# Antibody replacements against primosomal replication protein N

The target is primosomal replication protein N from Burkholderiales (residues unprefixed): MGDGAANRVELSGVLVEREALRYTPAGIAMLNARLSHGSEAIEAGQPRQLDFELPVRFAGSIAARADRLSLGEQLVVTGFLAPRRRQSKSLVLHVTDFASPGRSTN

The starting Fv (heavy chain H: and light chain L:, each numbered sequentially): VH: QVQLKQSGPGLVQPSQSLSITCTVSGFSLTSKSVHWVRQSPGKGLEWLGVIMSLGIIQYNTPFTSRLSINKDNSKSQVFFKMNSLQSNDTAIYYCARNQYQNWTALEYWGQGTLVTVSA VL: DILLTQSPVILSVSPGERVSFSCRASQSVSHKLHWYQQRTNGSPRLLIKYASALDSGIPSRFSGSGSGTDFTLSINSVESEDIADYYCQQNKAKSWTFGAGTKLELK

In silico complex, binder last:
């Protein structure tokens, strides 16, 4: 297992696209989506605008929770990066947990 | 609560400069972007530019040569200056703040500043 | 720049009627299409963000739909306070653009 290697991402974004909830042949819930991120960062002493979209995937119970999200909703997600397909150079963020800052949990 | 208050209305002579101060409260200029939008009878609503939380500025291309946006974070003020005004620059000028992050919709708007450029 | 074409220019309705506002983009804006209301002598007010998400405090009689190039704002039962101009706006491109607006008026 790769349980000692670091591969953790925390990202805030807006849910701008999503597919319908679907199931694999093994019965695992899957939901593909896209987050839009906009921020600024300091890089080498200079401010840099960050404006990008990132494909994300929700699986299992996470997908069932995500199925209730509306487009335009702000999220903070945590997860890990993996190739879109085996040997792909394109990456997807596999979400392991998320929160919606505009929703109270009390 | 979030508020954006703009300096009062102005009459401007042709070829003169326009200056508007947008004073914000209920948030920090280090955490949100402030945009400028104008509204005129001829062109409707036009996005003019933005100053972002860390000071990055972008102007709409037609205005790049005559528009200057700056801010003072400690005074909670954003400064809008446009040079070389002509009669077709007569408009209501607004400052407005994004929602959650850069490049989100404009949720909070100033009251507008009517600017009239004499013919 | 991405052109947003709103139609019709004017909608005349009676209170209680359902009304729809159209916005068409000259190229895809994905879901980065937002709707604003502007009453006479007021500033624009955000209604709908990302095509379909109601902004906080907006009455549920408002709804939005669409993606890509074709978008609709709907009011399922018009009230007198809804008399205003309605604008769509895109921020997919770096140069933000607005539609020319649709005026909602009473018959």
């Amino acid at each position: 297992m790769g349980d000692g290697a670091a591969n953790r991402v925390e990202l805030s974004g807006v849910l701008v696209e999503r597919e319908a909830l679907r199931y694999t042949p093994a019965g695992i819930a899957m939901l593909n989506a896209r987050l839009s991120h906009g921020s600024e960062a300091i890089e080498a002493g200079q401010p840099r605008q960050l404006d990008f979209e990132l494909p994300v995937r929700f699986a299992g119970s996470i997908a069932a929770r995500a199925d209730r999200l509306s487009l335009g909703e702000q999220l903070v997600v945590t997860g890990f990066l993996a190739p879109r397909r085996r040997q792909s150079k394109s990456l997807v963020l596999h979400v392991t947990d998320f929160a919606s800052p505009g929703r109270s949990t009390n | 609560q979030v508020q954006l208050k703009q300096s009062g209305p102005g009459l401007v002579q042709p070829s003169q400069s326009l200056s508007i101060t947008c004073t914000v409260s209920g948030f920090s200029l280090t955490s949100k972007s402030v945009h400028w939008v104008r509204q005129s009878p001829g062109k409707g609503l036009e996005w003019l530019g933005v100053i972002m939380s860390l000071g990055i500025i972008q102007y709409n291309t037609p205005f790049t040569s005559r528009l200057s946006i700056n801010k003072d974070n400690s005074k909670s003020q954003v400064f809008f200056k446009m040079n070389s005004l002509q009669s077709n620059d007569t408009a209501i000028y607004y400052c407005a703040r994004n929602q959650y992050q850069n490049w989100t919709a404009l949720e909070y708007w100033g009251q507008g500043t009517l600017v009239t450029v004499s013919a | 720049d991405i052109l947003l074409t709103q139609s019709p220019v004017i909608l005349s309705v009676s209170p209680g009627e359902r009304v729809s506002f159209s916005c068409r983009a000259s190229q895809s804006v994905s879901h980065k299409l937002h709707w604003y209301q502007q009453r006479t002598n007021g500033s624009p007010r955000l209604l709908i963000k990302y095509a379909s998400a109601l902004d906080s405090g907006i009455p549920s009689r408002f709804s939005g739909s669409g993606s890509g190039t074709d978008f609709t704002l709907s009011i399922n039962s018009v009230e007198s306070e809804d008399i205003a101009d309605y604008y769509c706006q895109q921020n997919k491109a770096k140069s933000w653009t607005f539609g020319a607006g649709t005026k909602l008026e009473l018959k």

All structures and effects on binding described here are computed predictions, not laboratory measurements.

## Mutant 1

With threonine in place of H:Leu54 (CDR-H2), glutamate in place of H:Tyr100 (CDR-H3) and phenylalanine in place of L:His31 (CDR-L1), the design ranks far lower than the start. The original side chains lie against Glu40 and Ile42, Gln74, and Glu17, respectively. The mutant has no reliable pose, and no single replacement can be blamed.

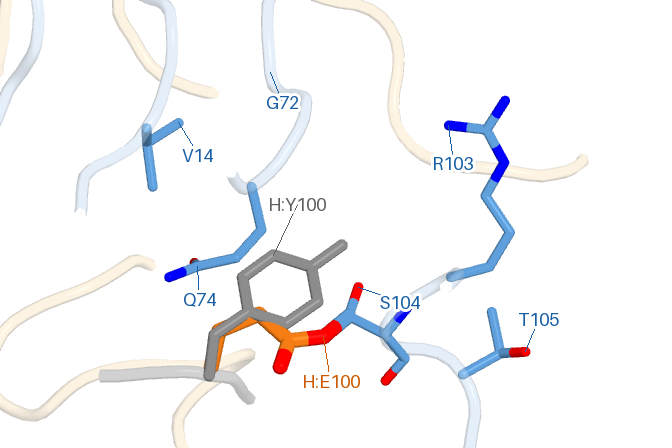
Glutamate in place of H:Tyr100 near Val14, Gly72 and Gln74, with the old side chain gray, the new orange and the target blue. Throughout, dashed lines are the polar contacts of just the one model drawn; a bond that most other predictions lack is treated as absent in the text.

## Mutant 2

Serine in place of H:Gln101 and glutamate in place of H:Trp103, both in CDR-H3, score far below the start. The glutamine touches Val14 and His37 and hydrogen-bonds to the Ser36 backbone; the tryptophan covers Gln49 and Asp51. The mutant cannot be placed confidently, perhaps because glutamate would face the like-charged Asp51.

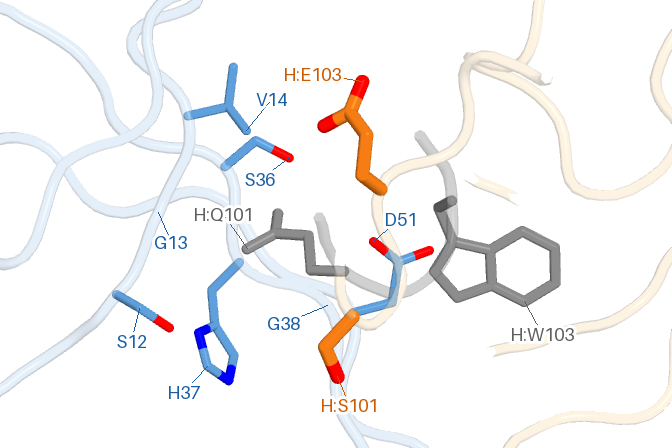
Serine in place of H:Gln101 and glutamate in place of H:Trp103, laid onto the earlier pose near Ser36 and Asp51.

## Mutant 3

Threonine in place of H:Ile56 in CDR-H2 is predicted to be harmless. It keeps the backbone hydrogen bond to Glu40 and adds another bond to that residue, but gives up packing against Pro47, Arg48 and Gln49. The exchange apparently evens out, and the start remains the current lead.

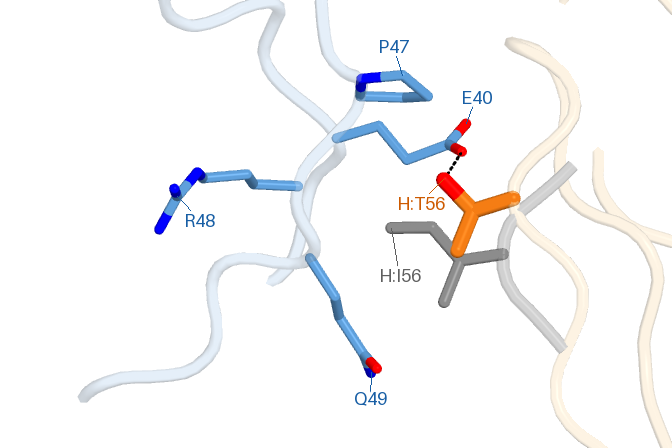
Threonine in place of H:Ile56, with Glu40, Pro47, Arg48 and Gln49.

## Mutant 4

Predicted affinity is lower with arginine in place of L:His31 and tryptophan in place of L:Ser52 (CDR-L2). Arginine adds a salt bridge to Glu17, and tryptophan rests on Leu71, which serine only grazes. However, H:Gln101 loses its bond to Ser36 and L:Tyr50 leaves Gly72, so the larger side chains may disturb the wider fit.

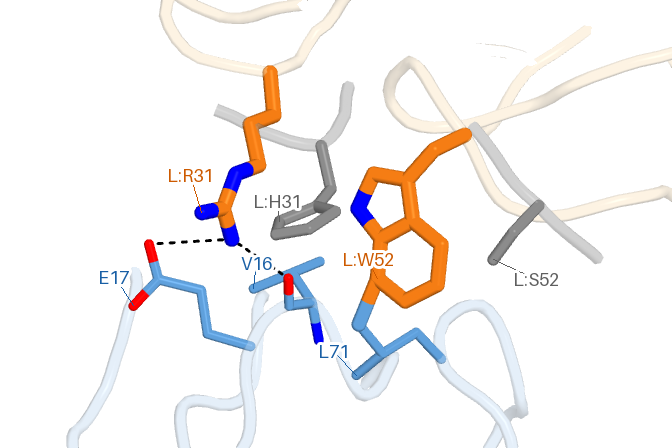
Arginine in place of L:His31 and tryptophan in place of L:Ser52, with Glu17 and Leu71.

## Mutant 5

Given glycine in place of H:Met52 (CDR-H2) and asparagine in place of L:His31, the modelled interface deteriorates. Methionine's packing on Glu40 and Gln49 and histidine's on Glu17 dwindle to glancing contacts, plausibly because the new residues reach less far. The H:Gln101 bond to Ser36 also goes, and L:Lys49 takes over Gly72 from L:Tyr50.

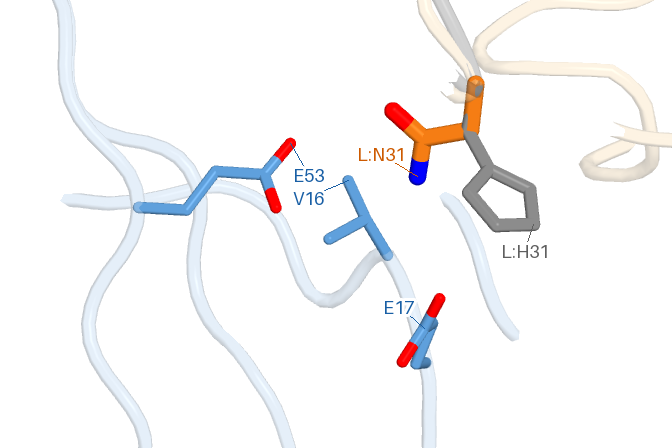
Asparagine in place of L:His31 near Val16, Glu17 and Glu53, with the old binder laid onto the new pose.

## Mutant 6

Tyrosine in place of H:Leu54, phenylalanine in place of H:Ile56 and alanine in place of H:Asn102 (CDR-H3) together rank far lower. In the current lead, the first two positions bond to Glu40 through their backbones, while the asparagine pairs backbone to backbone with Gly38. The new rings may crowd this strand, but no dependable pose emerges to check that.

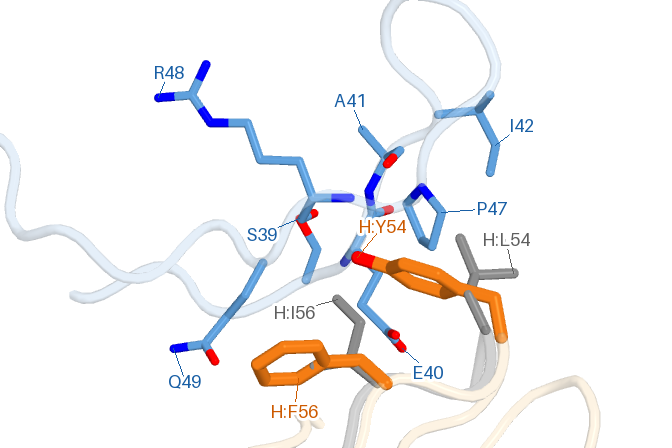
Tyrosine in place of H:Leu54 and phenylalanine in place of H:Ile56, laid onto the earlier pose near Glu40, Ile42 and Pro47.

## Mutant 7

Leucine in place of H:Ile56, glycine in place of H:Gln101 and histidine in place of H:Trp103 leave predicted affinity about unchanged. The pose shifts. Leucine keeps the backbone bond to Glu40 but packs only on Gln49, and glycine makes no lasting contact. Histidine hydrogen-bonds to Asp51 and touches Gly38, possibly compensating. The H:Gln101 side chain thus looks dispensable in this combination, which is not kept.

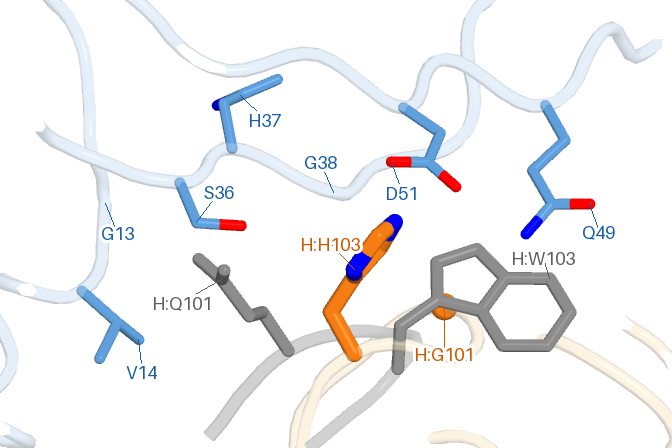
Glycine in place of H:Gln101 and histidine in place of H:Trp103, with Ser36, Gly38 and Asp51.

## Mutant 8

Arginine in place of H:Leu54 scores level with the current lead. Like leucine, it bonds to Glu40 through its backbone and packs on Glu40 and Ile42, presumably using its aliphatic stem. No salt bridge forms, and packing on Gly38 and Gly72 lapses elsewhere. Leucine stays.

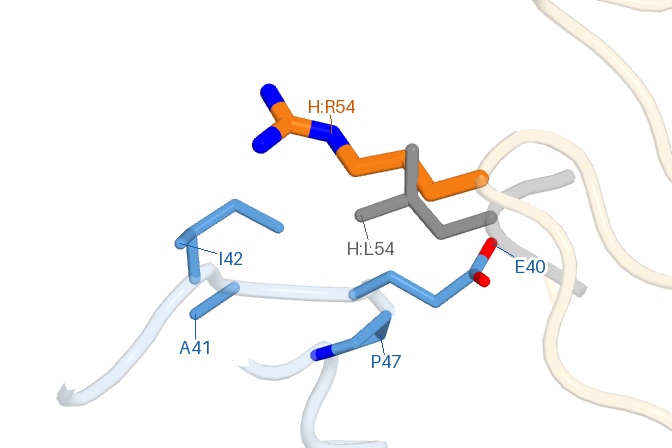
Arginine in place of H:Leu54, with Glu40, Ile42 and Pro47.

## Mutant 9

Arginine in place of L:Tyr50 in CDR-L2 is predicted to be very harmful, leaving no trustworthy pose. The tyrosine lies across Val14, Val16 and Gly72. This nonpolar patch probably suits a flat ring much better than a flexible, charged side chain.

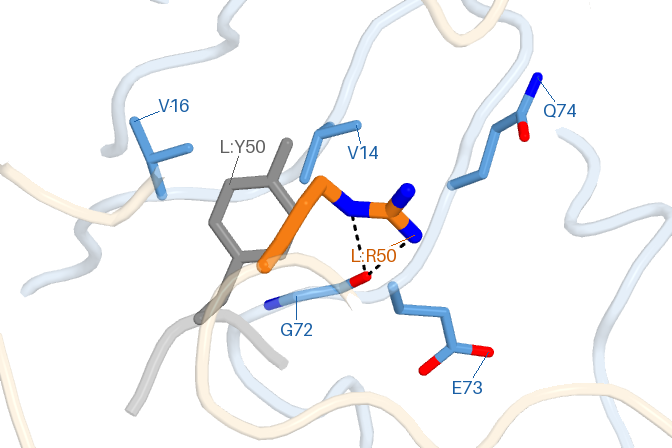
Arginine in place of L:Tyr50, with Val14, Val16 and Gly72.

## Mutant 10

Combining glycine in place of H:Met52, asparagine in place of H:Gln101 and asparagine in place of L:His31 scores far below the current lead. The complex is too uncertain to assign contacts. Only H:Asn101 distinguishes this from mutant 5, so shortening the glutamine beside Val14, Ser36 and His37 seems costly in that already weakened background.

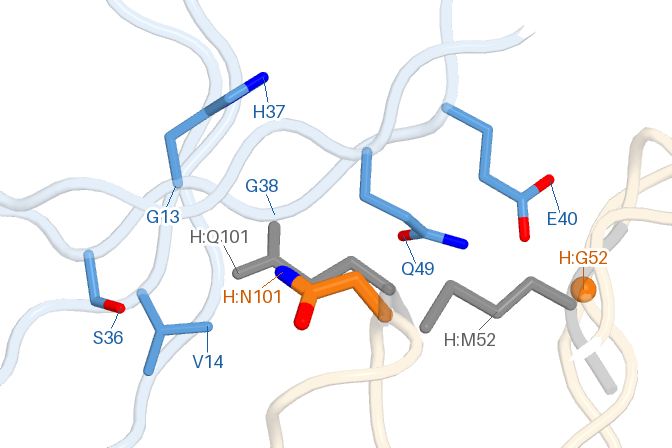
Glycine in place of H:Met52 and asparagine in place of H:Gln101, with Val14, Ser36, Glu40 and Gln49.

## Mutant 11

With tyrosine in place of H:Ser53 in CDR-H2, the modelled interface improves. Serine offers only hydrogen bonds to Glu40; tyrosine still bonds there and also packs on Ser39 and Glu40, which likely explains the gain. H:Asn102 picks up a bond to Glu40, and H:Phe27 and H:Lys32 reach the C-terminal Asn106. This becomes the current lead.

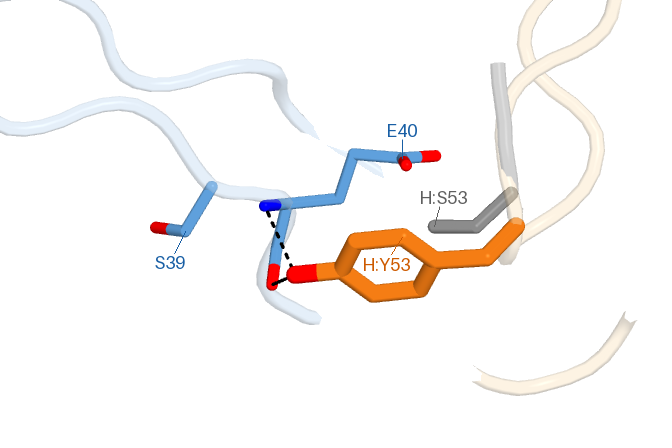
Tyrosine in place of H:Ser53, with Ser39 and Glu40.

## Mutant 12

The design ranks lower with glutamine in place of H:Met52, lysine in place of H:Tyr53 and tyrosine in place of L:Ser56 (CDR-L2). Glutamine preserves the packing on Glu40 and Gln49, and the light-chain tyrosine that on Arg103. Lysine retains the backbone bond to Glu40 but not the ring's packing. That loss may matter here, though the replacements cannot be separated.

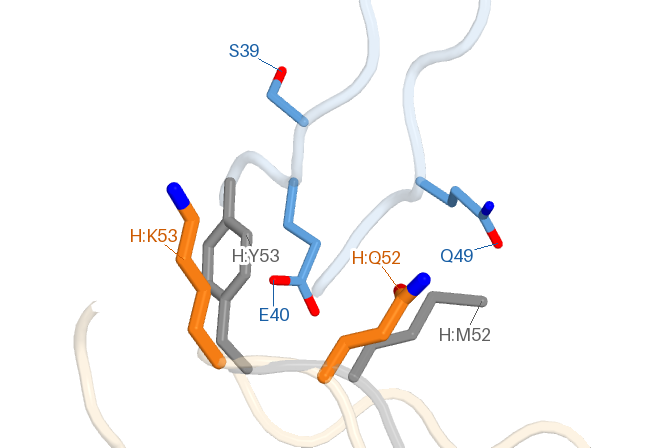
Glutamine in place of H:Met52 and lysine in place of H:Tyr53, with Ser39, Glu40 and Gln49.

## Mutant 13

Asparagine in place of H:Ser31 and asparagine in place of H:Ser33, both in CDR-H1, are predicted to be harmful as a pair. The serines merely brush Asn106 and Glu40, and neither asparagine holds a contact. The damage may be indirect: H:Asn102 loses its bonds to Gly38 and Glu40, although CDR-H2 gains backbone bonds to Glu40.

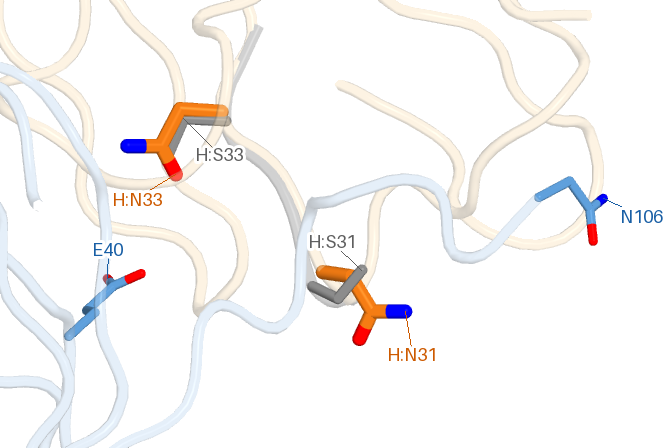
Asparagine in place of both H:Ser31 and H:Ser33, with Glu40 and Asn106.

## Mutant 14

Asparagine in place of H:Ser31, serine in place of H:Thr104 (CDR-H3) and phenylalanine in place of L:His31 give lower predicted affinity. Both heavy-chain positions are marginal to the interface. In the current lead, the histidine packs on Val16 and hydrogen-bonds to Glu53; phenylalanine keeps the packing but cannot make that bond, a possible contributor to the drop.

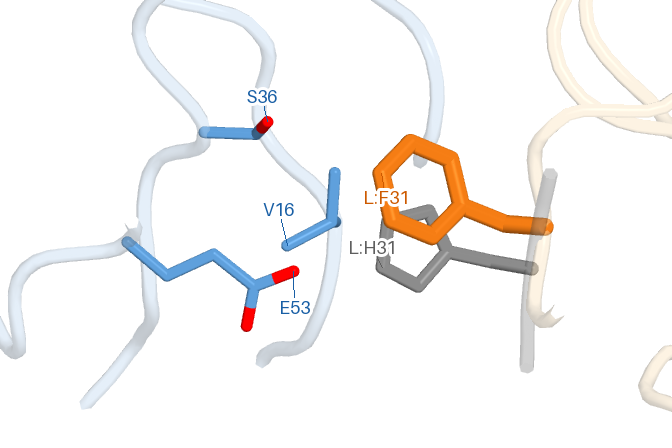
Phenylalanine in place of L:His31, with Val16, Ser36 and Glu53.

## Mutant 15

A mutant with arginine in place of H:Ile56, tyrosine in place of H:Arg97 (CDR-H3) and asparagine in place of L:Asp55 (CDR-L2) scores below the current lead. The new arginine makes a backbone bond to Glu40 but packs only on Gln49. The other two lose faint contacts with Asn106 and Arg103, and neighbors release Asn106 and His37. Since leucine sheds similar packing harmlessly in mutant 7, that loss alone is an unconvincing explanation.

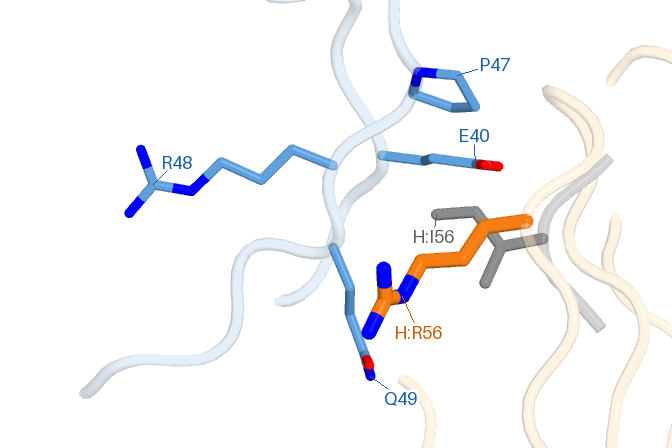
Arginine in place of H:Ile56, with Glu40, Pro47, Arg48 and Gln49.

## Mutant 16

Predicted affinity is higher with lysine in place of H:Tyr53, tyrosine in place of L:Ser30 (CDR-L1) and alanine in place of L:His31. Where serine makes no stable contact, tyrosine spreads over Val16, Glu17, Arg34 and Glu53. Alanine gives up the bond to Glu53 but pairs backbone to backbone with Val16 and touches Leu71, perhaps because its small size lets the loop approach.

Lysine loses Ser39 yet still bonds to and packs on Glu40. As it also appears in the lower-ranking mutant 12, the light-chain pair is the likelier source of the gain. All three replacements enter the current lead.

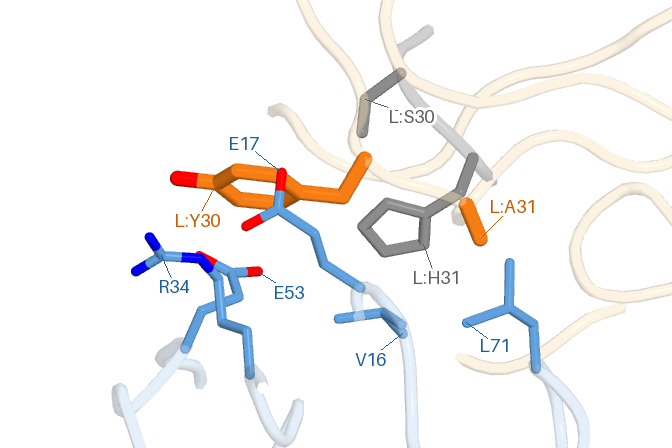
Tyrosine in place of L:Ser30 and alanine in place of L:His31, with Val16, Glu17, Arg34, Glu53 and Leu71.

## Mutant 17

With glutamate in place of L:Tyr30, the modelled interface deteriorates. The ring's broad packing disappears, and a negative charge sits close to Glu53. Lost surface and repulsion probably both count, and the tyrosine is retained.

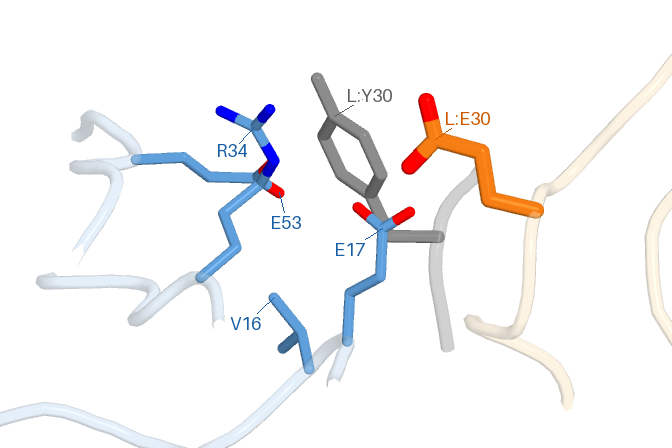
Glutamate in place of L:Tyr30, with Val16, Glu17, Arg34 and Glu53.

## Mutant 18

Serine in place of H:Phe27 (CDR-H1) and methionine in place of H:Tyr100 rank higher, and both are kept. Locally, contact shrinks: serine loses a faint touch on Asn106, and methionine only skims Gln74, where tyrosine packs. The pose shifts, however. H:Trp103 now lies on Gly72 and hydrogen-bonds to Gln74, while H:Gln101 lets go of Ser36 and H:Asn102 of Gly38 and Glu40. This rearrangement may explain the gain, but neither replacement can be credited alone.

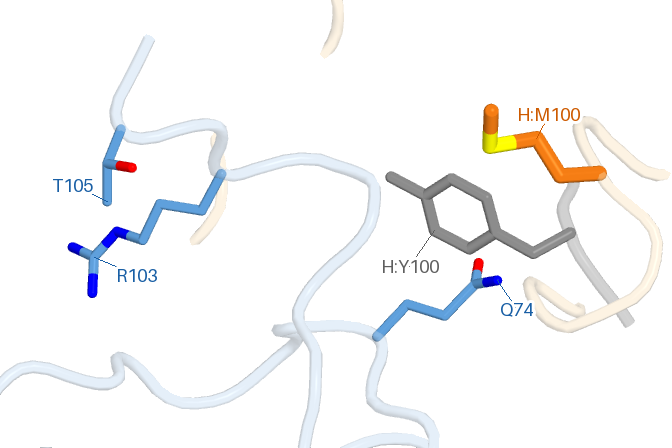
Methionine in place of H:Tyr100, with Gln74, Arg103 and Thr105.

## What the predictions favor

Mutant 18 is the best design overall, ranking far above the start with a confidently modelled interface. It carries H:Ser27, H:Lys53, H:Met100, L:Tyr30 and L:Ala31.

Its sequence is: VH: QVQLKQSGPGLVQPSQSLSITCTVSGSSLTSKSVHWVRQSPGKGLEWLGVIMKLGIIQYNTPFTSRLSINKDNSKSQVFFKMNSLQSNDTAIYYCARNQMQNWTALEYWGQGTLVTVSA VL: DILLTQSPVILSVSPGERVSFSCRASQSVYAKLHWYQQRTNGSPRLLIKYASALDSGIPSRFSGSGSGTDFTLSINSVESEDIADYYCQQNKAKSWTFGAGTKLELK

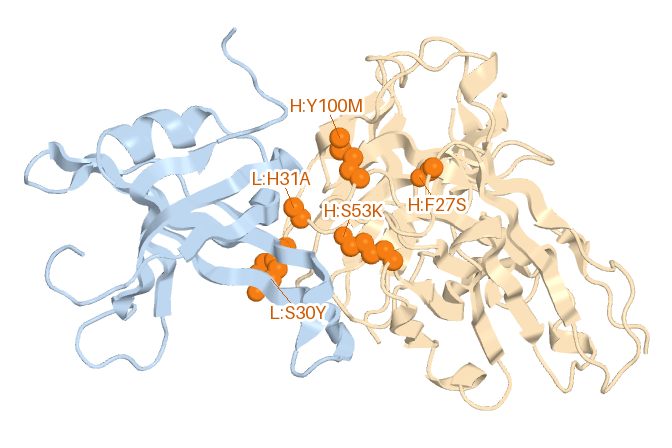
The final complex, with the target pale blue, the binder pale orange and side chains that differ from the start as orange spheres.

On the light chain, the predictions favor aromatic rings at L:30, over Val16, Glu17, Arg34 and Glu53, and at L:50, over Val14, Val16 and Gly72. A small residue at L:31 accompanies backbone pairing with Val16. Positive charge suits the acidic patch, where L:Lys32 forms salt bridges with Asp51 and Glu53, and L:Lys92 with Glu53, though neither lysine is varied.

On the heavy chain, CDR-H2 holds Glu40 through the backbones of H:53 and H:54, with side chains long enough to pack there too. H:Met52 and H:Ile56 extend the contact to Gln49, although H:56 tolerates threonine and H:54 arginine. CDR-H3 is more adaptable, ending with H:Asn102 against Gln74 and the H:Trp103 ring over Gly72 and Gln74.

The clearest things to avoid are arginine at L:50 and glutamate at L:30. Glycine at H:52, glutamate at H:100 or H:103, and paired rings at H:54 and H:56 are also suspect, but only from combined replacements.